Designing a minibinder for a phage head-tail connector protein

The target is a phage gp6-like head-tail connector protein from Bacteroidales, possibly a single domain of it: MELYVSVEALKAHLNVDYDNDDDYLESLSATAQASIEKYIQRPLSDCEKGGELNPMLIHAIKILAGGFYANREPVAYANAQPLPYTLDYLVRPFIKYT

The starting binder has 64 residues and two helices: MSEYFEFALRFKEELREIKEDYDEYLRRIREEEGEDEEEEEEDEEALETVKELLELAYYLEERQ

Co-folded model of the target and the binder:
């Protein structure tokens, strides 16, 4: 699976030193990507310039996945949740109005 | 308390990193490609939001 925020990057963000949670973190990173894409109503690839995703969205993924991890939320439950209230302030400018 | 205030304080360091990364990103994009009008408005709104949250975070810290 191709992720904008790798497991290694997410572990660095969360200060995680061991590998036991790698599969879980991979799923959370993918879930965070999907949740943000759903909120802004366009694929994250639309927000790439020069082959690089907008840094706001990179950090939004880290914050969202980090929140899931801190709460030890099951992936299925994380998939069902809307974006946290304050995180939407960061990603709101990227919404596609149709 | 306002979730907006709590977010600004809790994520102050992340917001600083976002601001730094975003400034660098825009510098590179404008040198290599430039931006159209819609892209410029999008980036301006996003940066303004980050700047406002950082200013709030510093203001709230000053009052601790």
């Amino acid at each position: 699976m191709e992720l904008y925020v790798s497991v290694e990057a997410l572990k660095a963000h969360l200060n995680v030193d061991y590998d036991n949670d790698d599969d879980y973190l991979e799923s959370l990173s993918a879930t965070a990507q999907a949740s943000i894409e759903k909120y802004i109503q366009r694929p994250l690839s639309d927000c790439e310039k020069g082959g690089e995703l907008n840094p706001m969205l990179i950090h939004a993924i880290k914050i969202l996945a980090g929140g899931f991890y801190a709460n030890r939320e099951p992936v299925a439950y994380a998939n069902a949740q809307p974006l946290p209230y304050t995180l939407d302030y960061l990603v709101r400018p990227f919404i596609k109005y149709t | 308390m306002s979730e907006y205030f709590e977010f600004a304080l809790r994520f102050k360091e992340e917001l600083r990193e976002i601001k730094e990364d975003y400034d660098e990103y825009l510098r590179r994009i404008r040198e290599e490609e430039g931006e159209d009008e819609e892209e410029e408005e999008e980036d301006e709104e996003a940066l303004e939001t980050v700047k406002e949250l950082l200013e709030l975070a510093y203001y709230l810290e000053e009052r601790q």

The site on the target includes a helical stretch bearing Pro55, Met56, His59 and Ile63, a largely nonpolar patch from Tyr85 to Phe94, and loop residues Arg42, Lys49, Gly50, Glu52 and Asn54. All structures and binding effects here are computed, and none was measured. Each candidate is made from the incumbent, the best design so far, and compared with it.

What happens with aspartate in place of the binder's Glu42, a second-helix residue that forms a salt bridge with target Arg42 and rests against Phe94?

Result: The modelled interface deteriorates. Asp42 makes no lasting contact with the target. It keeps the charge but is a carbon shorter, probably too short to reach either partner.

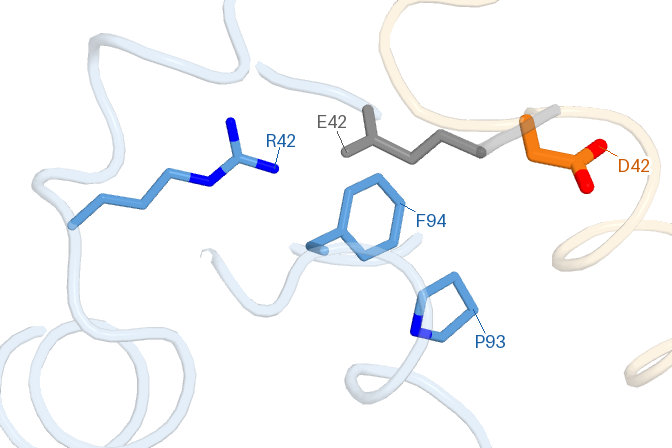
Aspartate in place of binder Glu42 near Arg42, Pro93 and Phe94, with the old side chain gray, the new one orange and target residues blue. In every panel, a dashed line is a polar contact in that particular model; some don't hold up in repeat predictions, and the text doesn't count them.

How does valine fare in place of Tyr4, which lies early in the binder's first helix against target Tyr89?

Result: The prediction is essentially unchanged, and the incumbent stays. Val4 only grazes target Thr86, which suggests that the contact between the two rings contributes little.

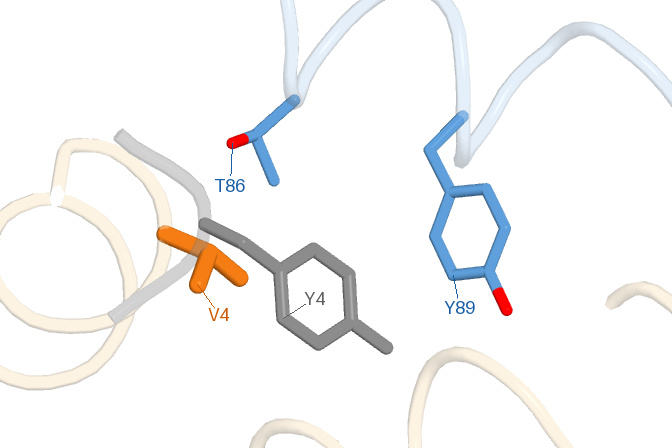
Valine in place of binder Tyr4, with target Thr86 and Tyr89.

Does it matter if asparagine stands in place of the binder's Glu52, a second-helix residue with no stable target contact?

Result: Candidate and incumbent are about level in the prediction, so the replacement is not kept. Asn52 also finds no partner. Other contacts shift, but the charge here seems unimportant.

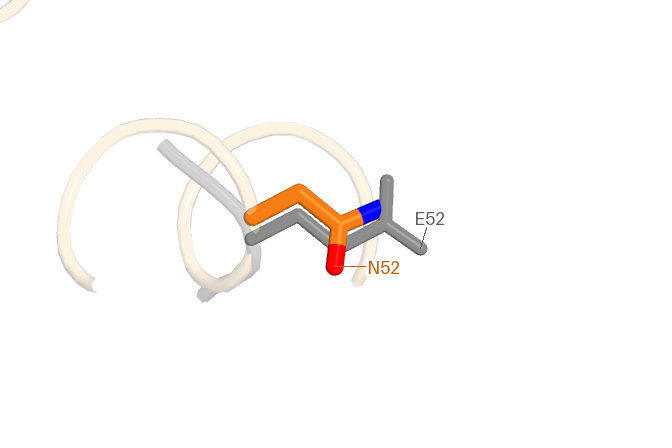
Asparagine in place of binder Glu52, with no target residue near enough to draw.

What about lysine in place of Glu14 and glutamine in place of Arg28, both in the binder's first helix? Glu14 hydrogen-bonds to target His59 and lies against it and Ile63, while Arg28 forms a salt bridge with target Glu52.

Result: This pair is expected to reduce affinity. Lys14 turns to hydrogen-bond with target His13, and the neutral Gln28 loses hold of the target. Leaving His59 or losing the charge pair could each account for the setback.

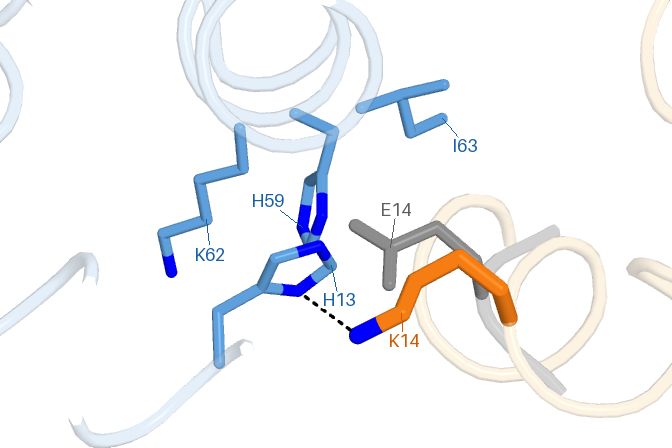
Lysine in place of binder Glu14, with target His13, His59, Lys62 and Ile63.

What follows from methionine in place of the binder's Tyr4 together with isoleucine in place of Glu42? The tyrosine leans on target Tyr89, and the glutamate meets Arg42 and Phe94.

Result: The candidate comes out ahead in the prediction and becomes the incumbent, carrying both replacements forward. Met4 still touches Tyr89, and Ile42 trades the salt bridge for nonpolar contact with Pro93 and Phe94. Target Lys49 changes partners, gaining a salt bridge to binder Glu39 and a hydrogen bond to the Gly34 backbone. Covering the proline and phenylalanine rings plausibly helps, though neither replacement is tested alone.

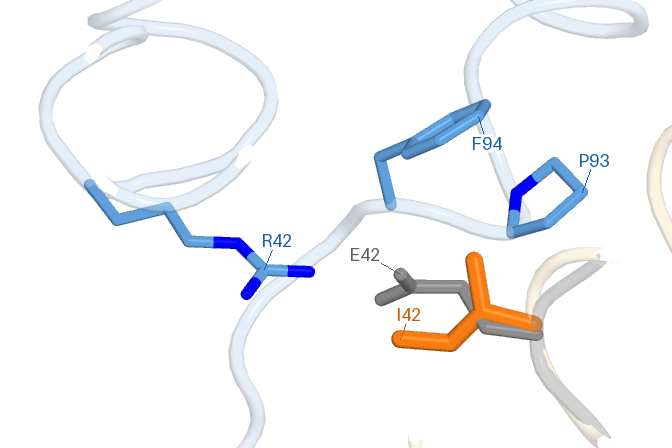
Isoleucine in place of binder Glu42, with target Arg42, Pro93 and Phe94.

How does the first helix respond to glutamate in place of Asp21 and proline in place of Glu33? Asp21 sits against target Pro55 and hydrogen-bonds to His59. Glu33, at the helix end, touches target Lys49 and hydrogen-bonds to the Gly50 backbone.

Result: The modelled interface deteriorates sharply. Glu21 keeps the bond to His59 but leaves Pro55, Pro33 makes no steady contact, and binder Gly34 loses its bond to Lys49. Proline restricts the backbone and may disturb the turn, but the longer side chain at 21 could share the blame.

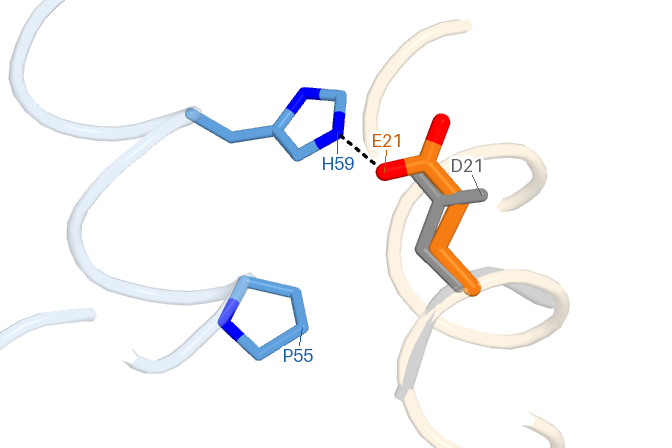
Glutamate in place of binder Asp21, with target Pro55 and His59.

What is the effect of glutamate in place of the binder's Tyr25, whose ring extends from the first helix against target Lys49, Asn54 and Pro55?

Result: The candidate falls far behind in the prediction and has no reliably placed binding mode. A flexible, charged side chain probably cannot substitute for the ring's broad surface, even with a lysine nearby.

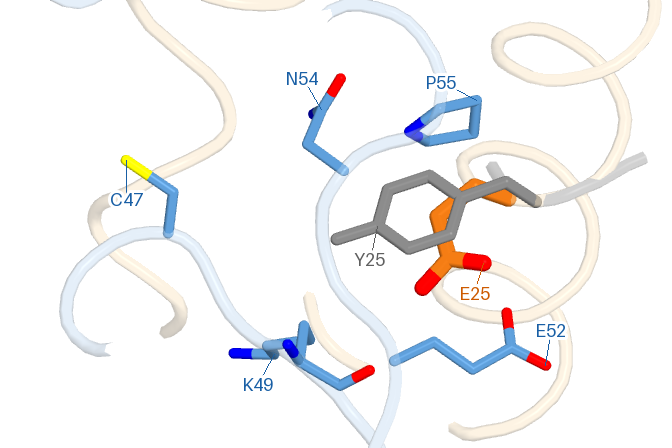
Glutamate in place of binder Tyr25, laid onto the earlier design's pose, with target Lys49, Glu52, Asn54 and Pro55.

What does tyrosine do in place of the binder's Asp21, the neighbor of target Pro55 and hydrogen-bond partner of His59?

Result: It is expected to reduce affinity greatly. Tyr21 rests on His59 without the hydrogen bond or the Pro55 contact. Both larger residues tried here lose Pro55, so the spot seems to suit a short polar side chain.

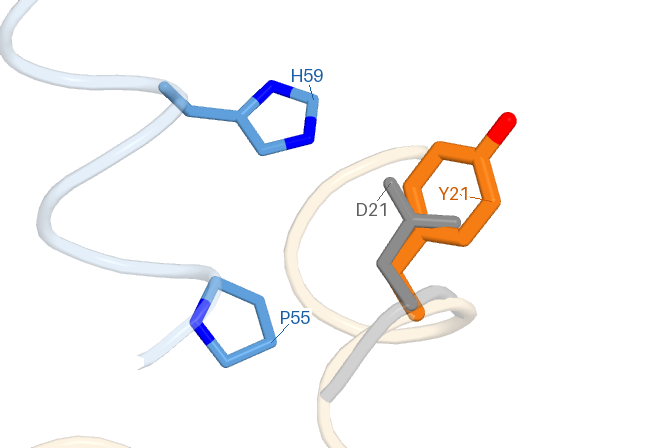
Tyrosine in place of binder Asp21, with target Pro55 and His59.

What comes of serine in place of Glu45 and alanine in place of Val50 in the binder's second helix? These touch target Pro93 and Met56, respectively.

Result: The prediction puts this candidate far behind. Ser45 only brushes Pro93, Ala50 still meets Met56, and binder Glu33 lets go of the target loop. Smaller side chains may leave the packing too loose, though their separate effects are unknown.

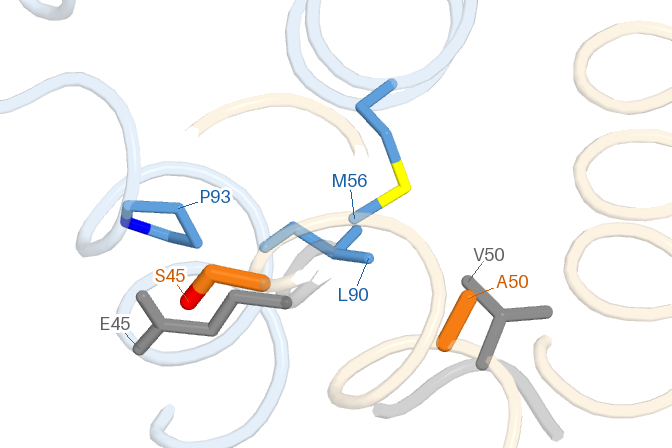
Alanine in place of binder Val50 and serine in place of Glu45, with target Met56, Leu90 and Pro93.

How do leucine in place of the binder's Tyr25 and tryptophan in place of Thr49 fare? Tyr25 spans target Lys49, Asn54 and Pro55, while Thr49, in the second helix, meets Tyr89 and Leu90.

Result: The modelled interface deteriorates greatly. Leu25 retains only Pro55. Trp49 touches Tyr89 and hydrogen-bonds to its backbone, but binder Glu33 and Gly34 lose the target loop. Leucine may cover too little, tryptophan may push the partners apart, or both.

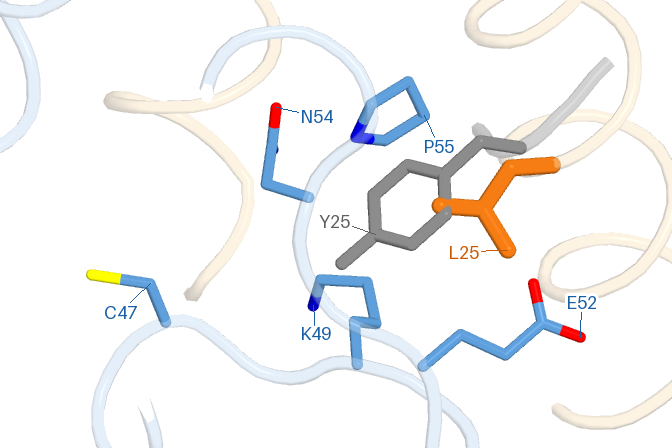
Leucine in place of binder Tyr25, with target Lys49, Glu52, Asn54 and Pro55.

What happens with phenylalanine in place of the binder's Ala46, which faces target Pro93 and Phe94 from the second helix?

Result: A large loss of affinity is predicted, and the binder's placement becomes uncertain. The helix probably lies so close to the target here that a methyl group fits where a ring cannot.

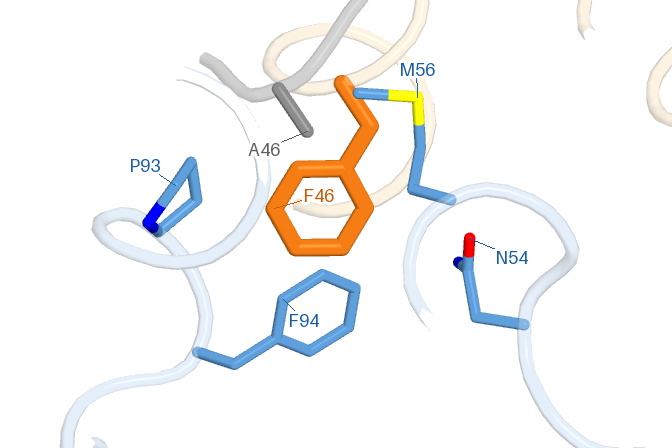
Phenylalanine in place of binder Ala46, with target Asn54, Met56, Pro93 and Phe94.

What about valine in place of Phe11 and tyrosine in place of Ile18 in the binder's first helix? Phe11 rests on target Ile63, and Ile18 on Met56 and His59.

Result: The pair comes out far behind in the prediction, with no dependable model of the complex. Valine might leave a gap and tyrosine might crowd its neighbors, but there are no trustworthy contacts to settle the matter.

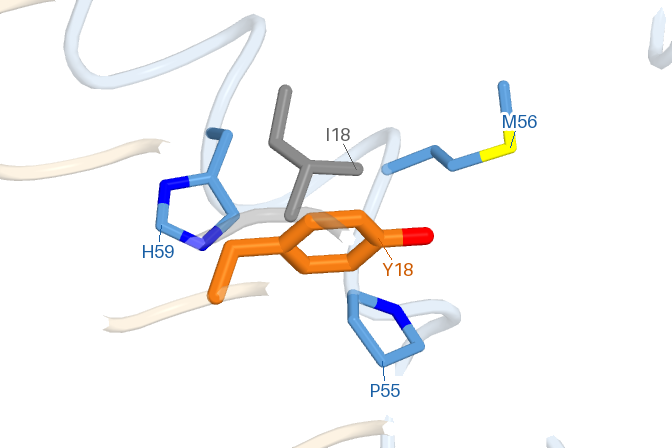
Tyrosine in place of binder Ile18, with target Pro55, Met56 and His59.

How does alanine do in place of the binder's Thr49, which lies against target Tyr89 and Leu90?

Result: The modelled interface improves, and this candidate becomes the incumbent. Ala49 keeps the Tyr89 contact and binder Met4 reaches target Tyr85, although Val50 leaves target Met56. Alanine favors a helix more than threonine does, and its small size may let the helix settle better, a reading consistent with the tryptophan candidate.

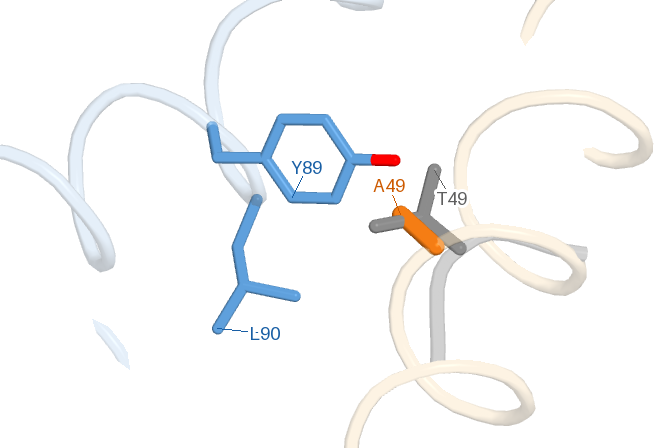
Alanine in place of binder Thr49, with target Tyr89 and Leu90.

What follows from glycine in place of the binder's Tyr22 and leucine in place of Ile42? Tyr22, in the first helix, hydrogen-bonds to target Asn54 and lies against it and Met56. Ile42 covers Pro93 and Phe94.

Result: Together they are expected to reduce affinity severely. Gly22 scarcely reaches target Pro55, and Leu42 only skims Pro93. Glycine removes the ring and its hydrogen bond and tends to weaken helices, making it the likelier cause, though leucine's different branching may also matter.

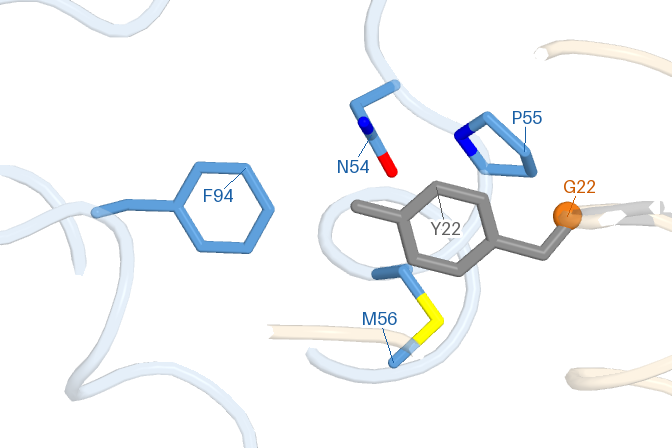
Glycine in place of binder Tyr22, with target Asn54, Pro55, Met56 and Phe94.

What is the effect of tyrosine in place of the binder's Arg28 and arginine in place of Ile29? Late in the first helix, Arg28 pairs with target Glu52 and Ile29 leans on Lys49.

Result: The modelled interface deteriorates markedly. Tyr28 has no steady partner, Arg29 brings positive charge close to Lys49, and the hydrogen bonds from binder Glu33 and Gly34 to the target loop disappear. Repulsion probably compounds the loss of the salt bridge.

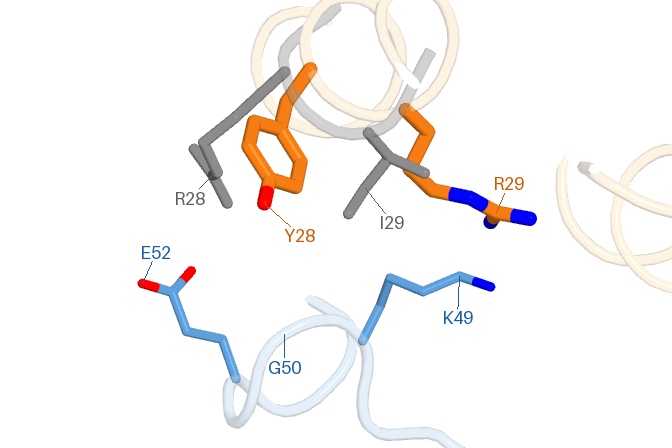
Arginine in place of binder Ile29 and tyrosine in place of Arg28, with target Lys49, Gly50 and Glu52.

What happens with phenylalanine in place of the binder's Met1 and glutamine in place of Arg28? Met1 sits at the tip of the chain without stable target contact, while Arg28 forms the salt bridge to target Glu52.

Result: The candidate comes out behind in the prediction. Neither new residue engages the target, and several contacts with its Lys49 and Asn54 lapse. Every candidate lacking Arg28 does worse, which points to the salt bridge, although each carries another replacement too.

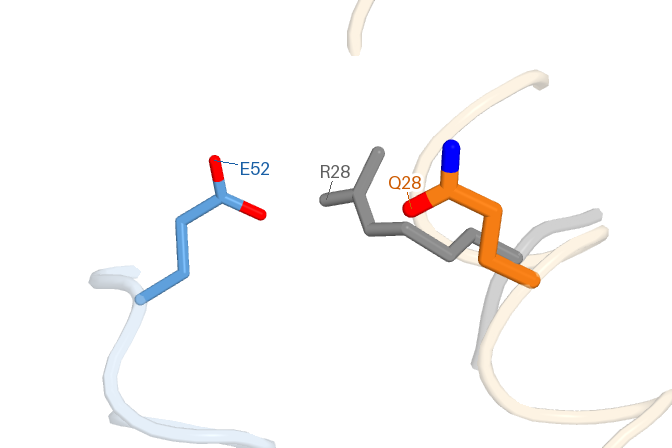
Glutamine in place of binder Arg28, with target Glu52.

The best design overall has methionine in place of Tyr4, isoleucine in place of Glu42 and alanine in place of Thr49. It comes out far ahead of the start in the prediction, with a confidently modelled interface. Its sequence is: MSEMFEFALRFKEELREIKEDYDEYLRRIREEEGEDEEEEEIDEEALEAVKELLELAYYLEERQ

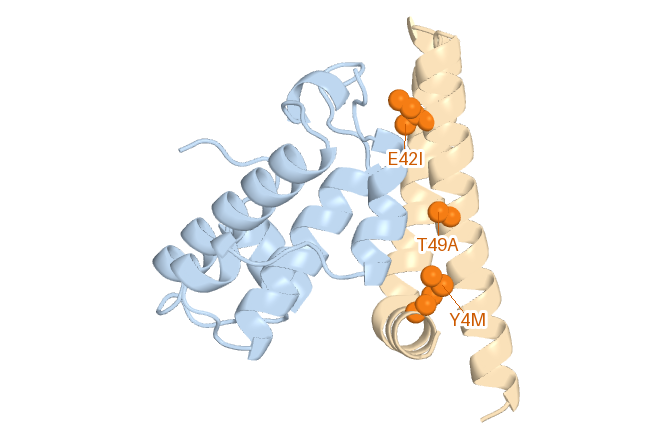
The whole final complex, with the target pale blue, the binder pale orange and the side chains that differ from the start as orange spheres.

For this target, the predictions favor a first helix with an aromatic ring at position 25 against target Lys49, Asn54 and Pro55, and a short polar residue at 21 beside Pro55 and His59. With less certainty, because the evidence comes from paired replacements, they favor keeping the binder's nonpolar Phe11 and Ile18, its hydrogen-bonding Tyr22, Arg28 opposite target Glu52, and the Glu33 and Gly34 turn that holds the target loop. Binder positions 4 and 52 appear more tolerant.

On the second helix, the predictions favor small side chains at 46 and 49, facing target Pro93, Phe94 and Tyr89, and probably isoleucine at 42. They disfavor bulky rings at 21 and 46, a shortened acid at 42, glutamate at 25 and, more tentatively, proline at 33 or a positive charge beside target Lys49.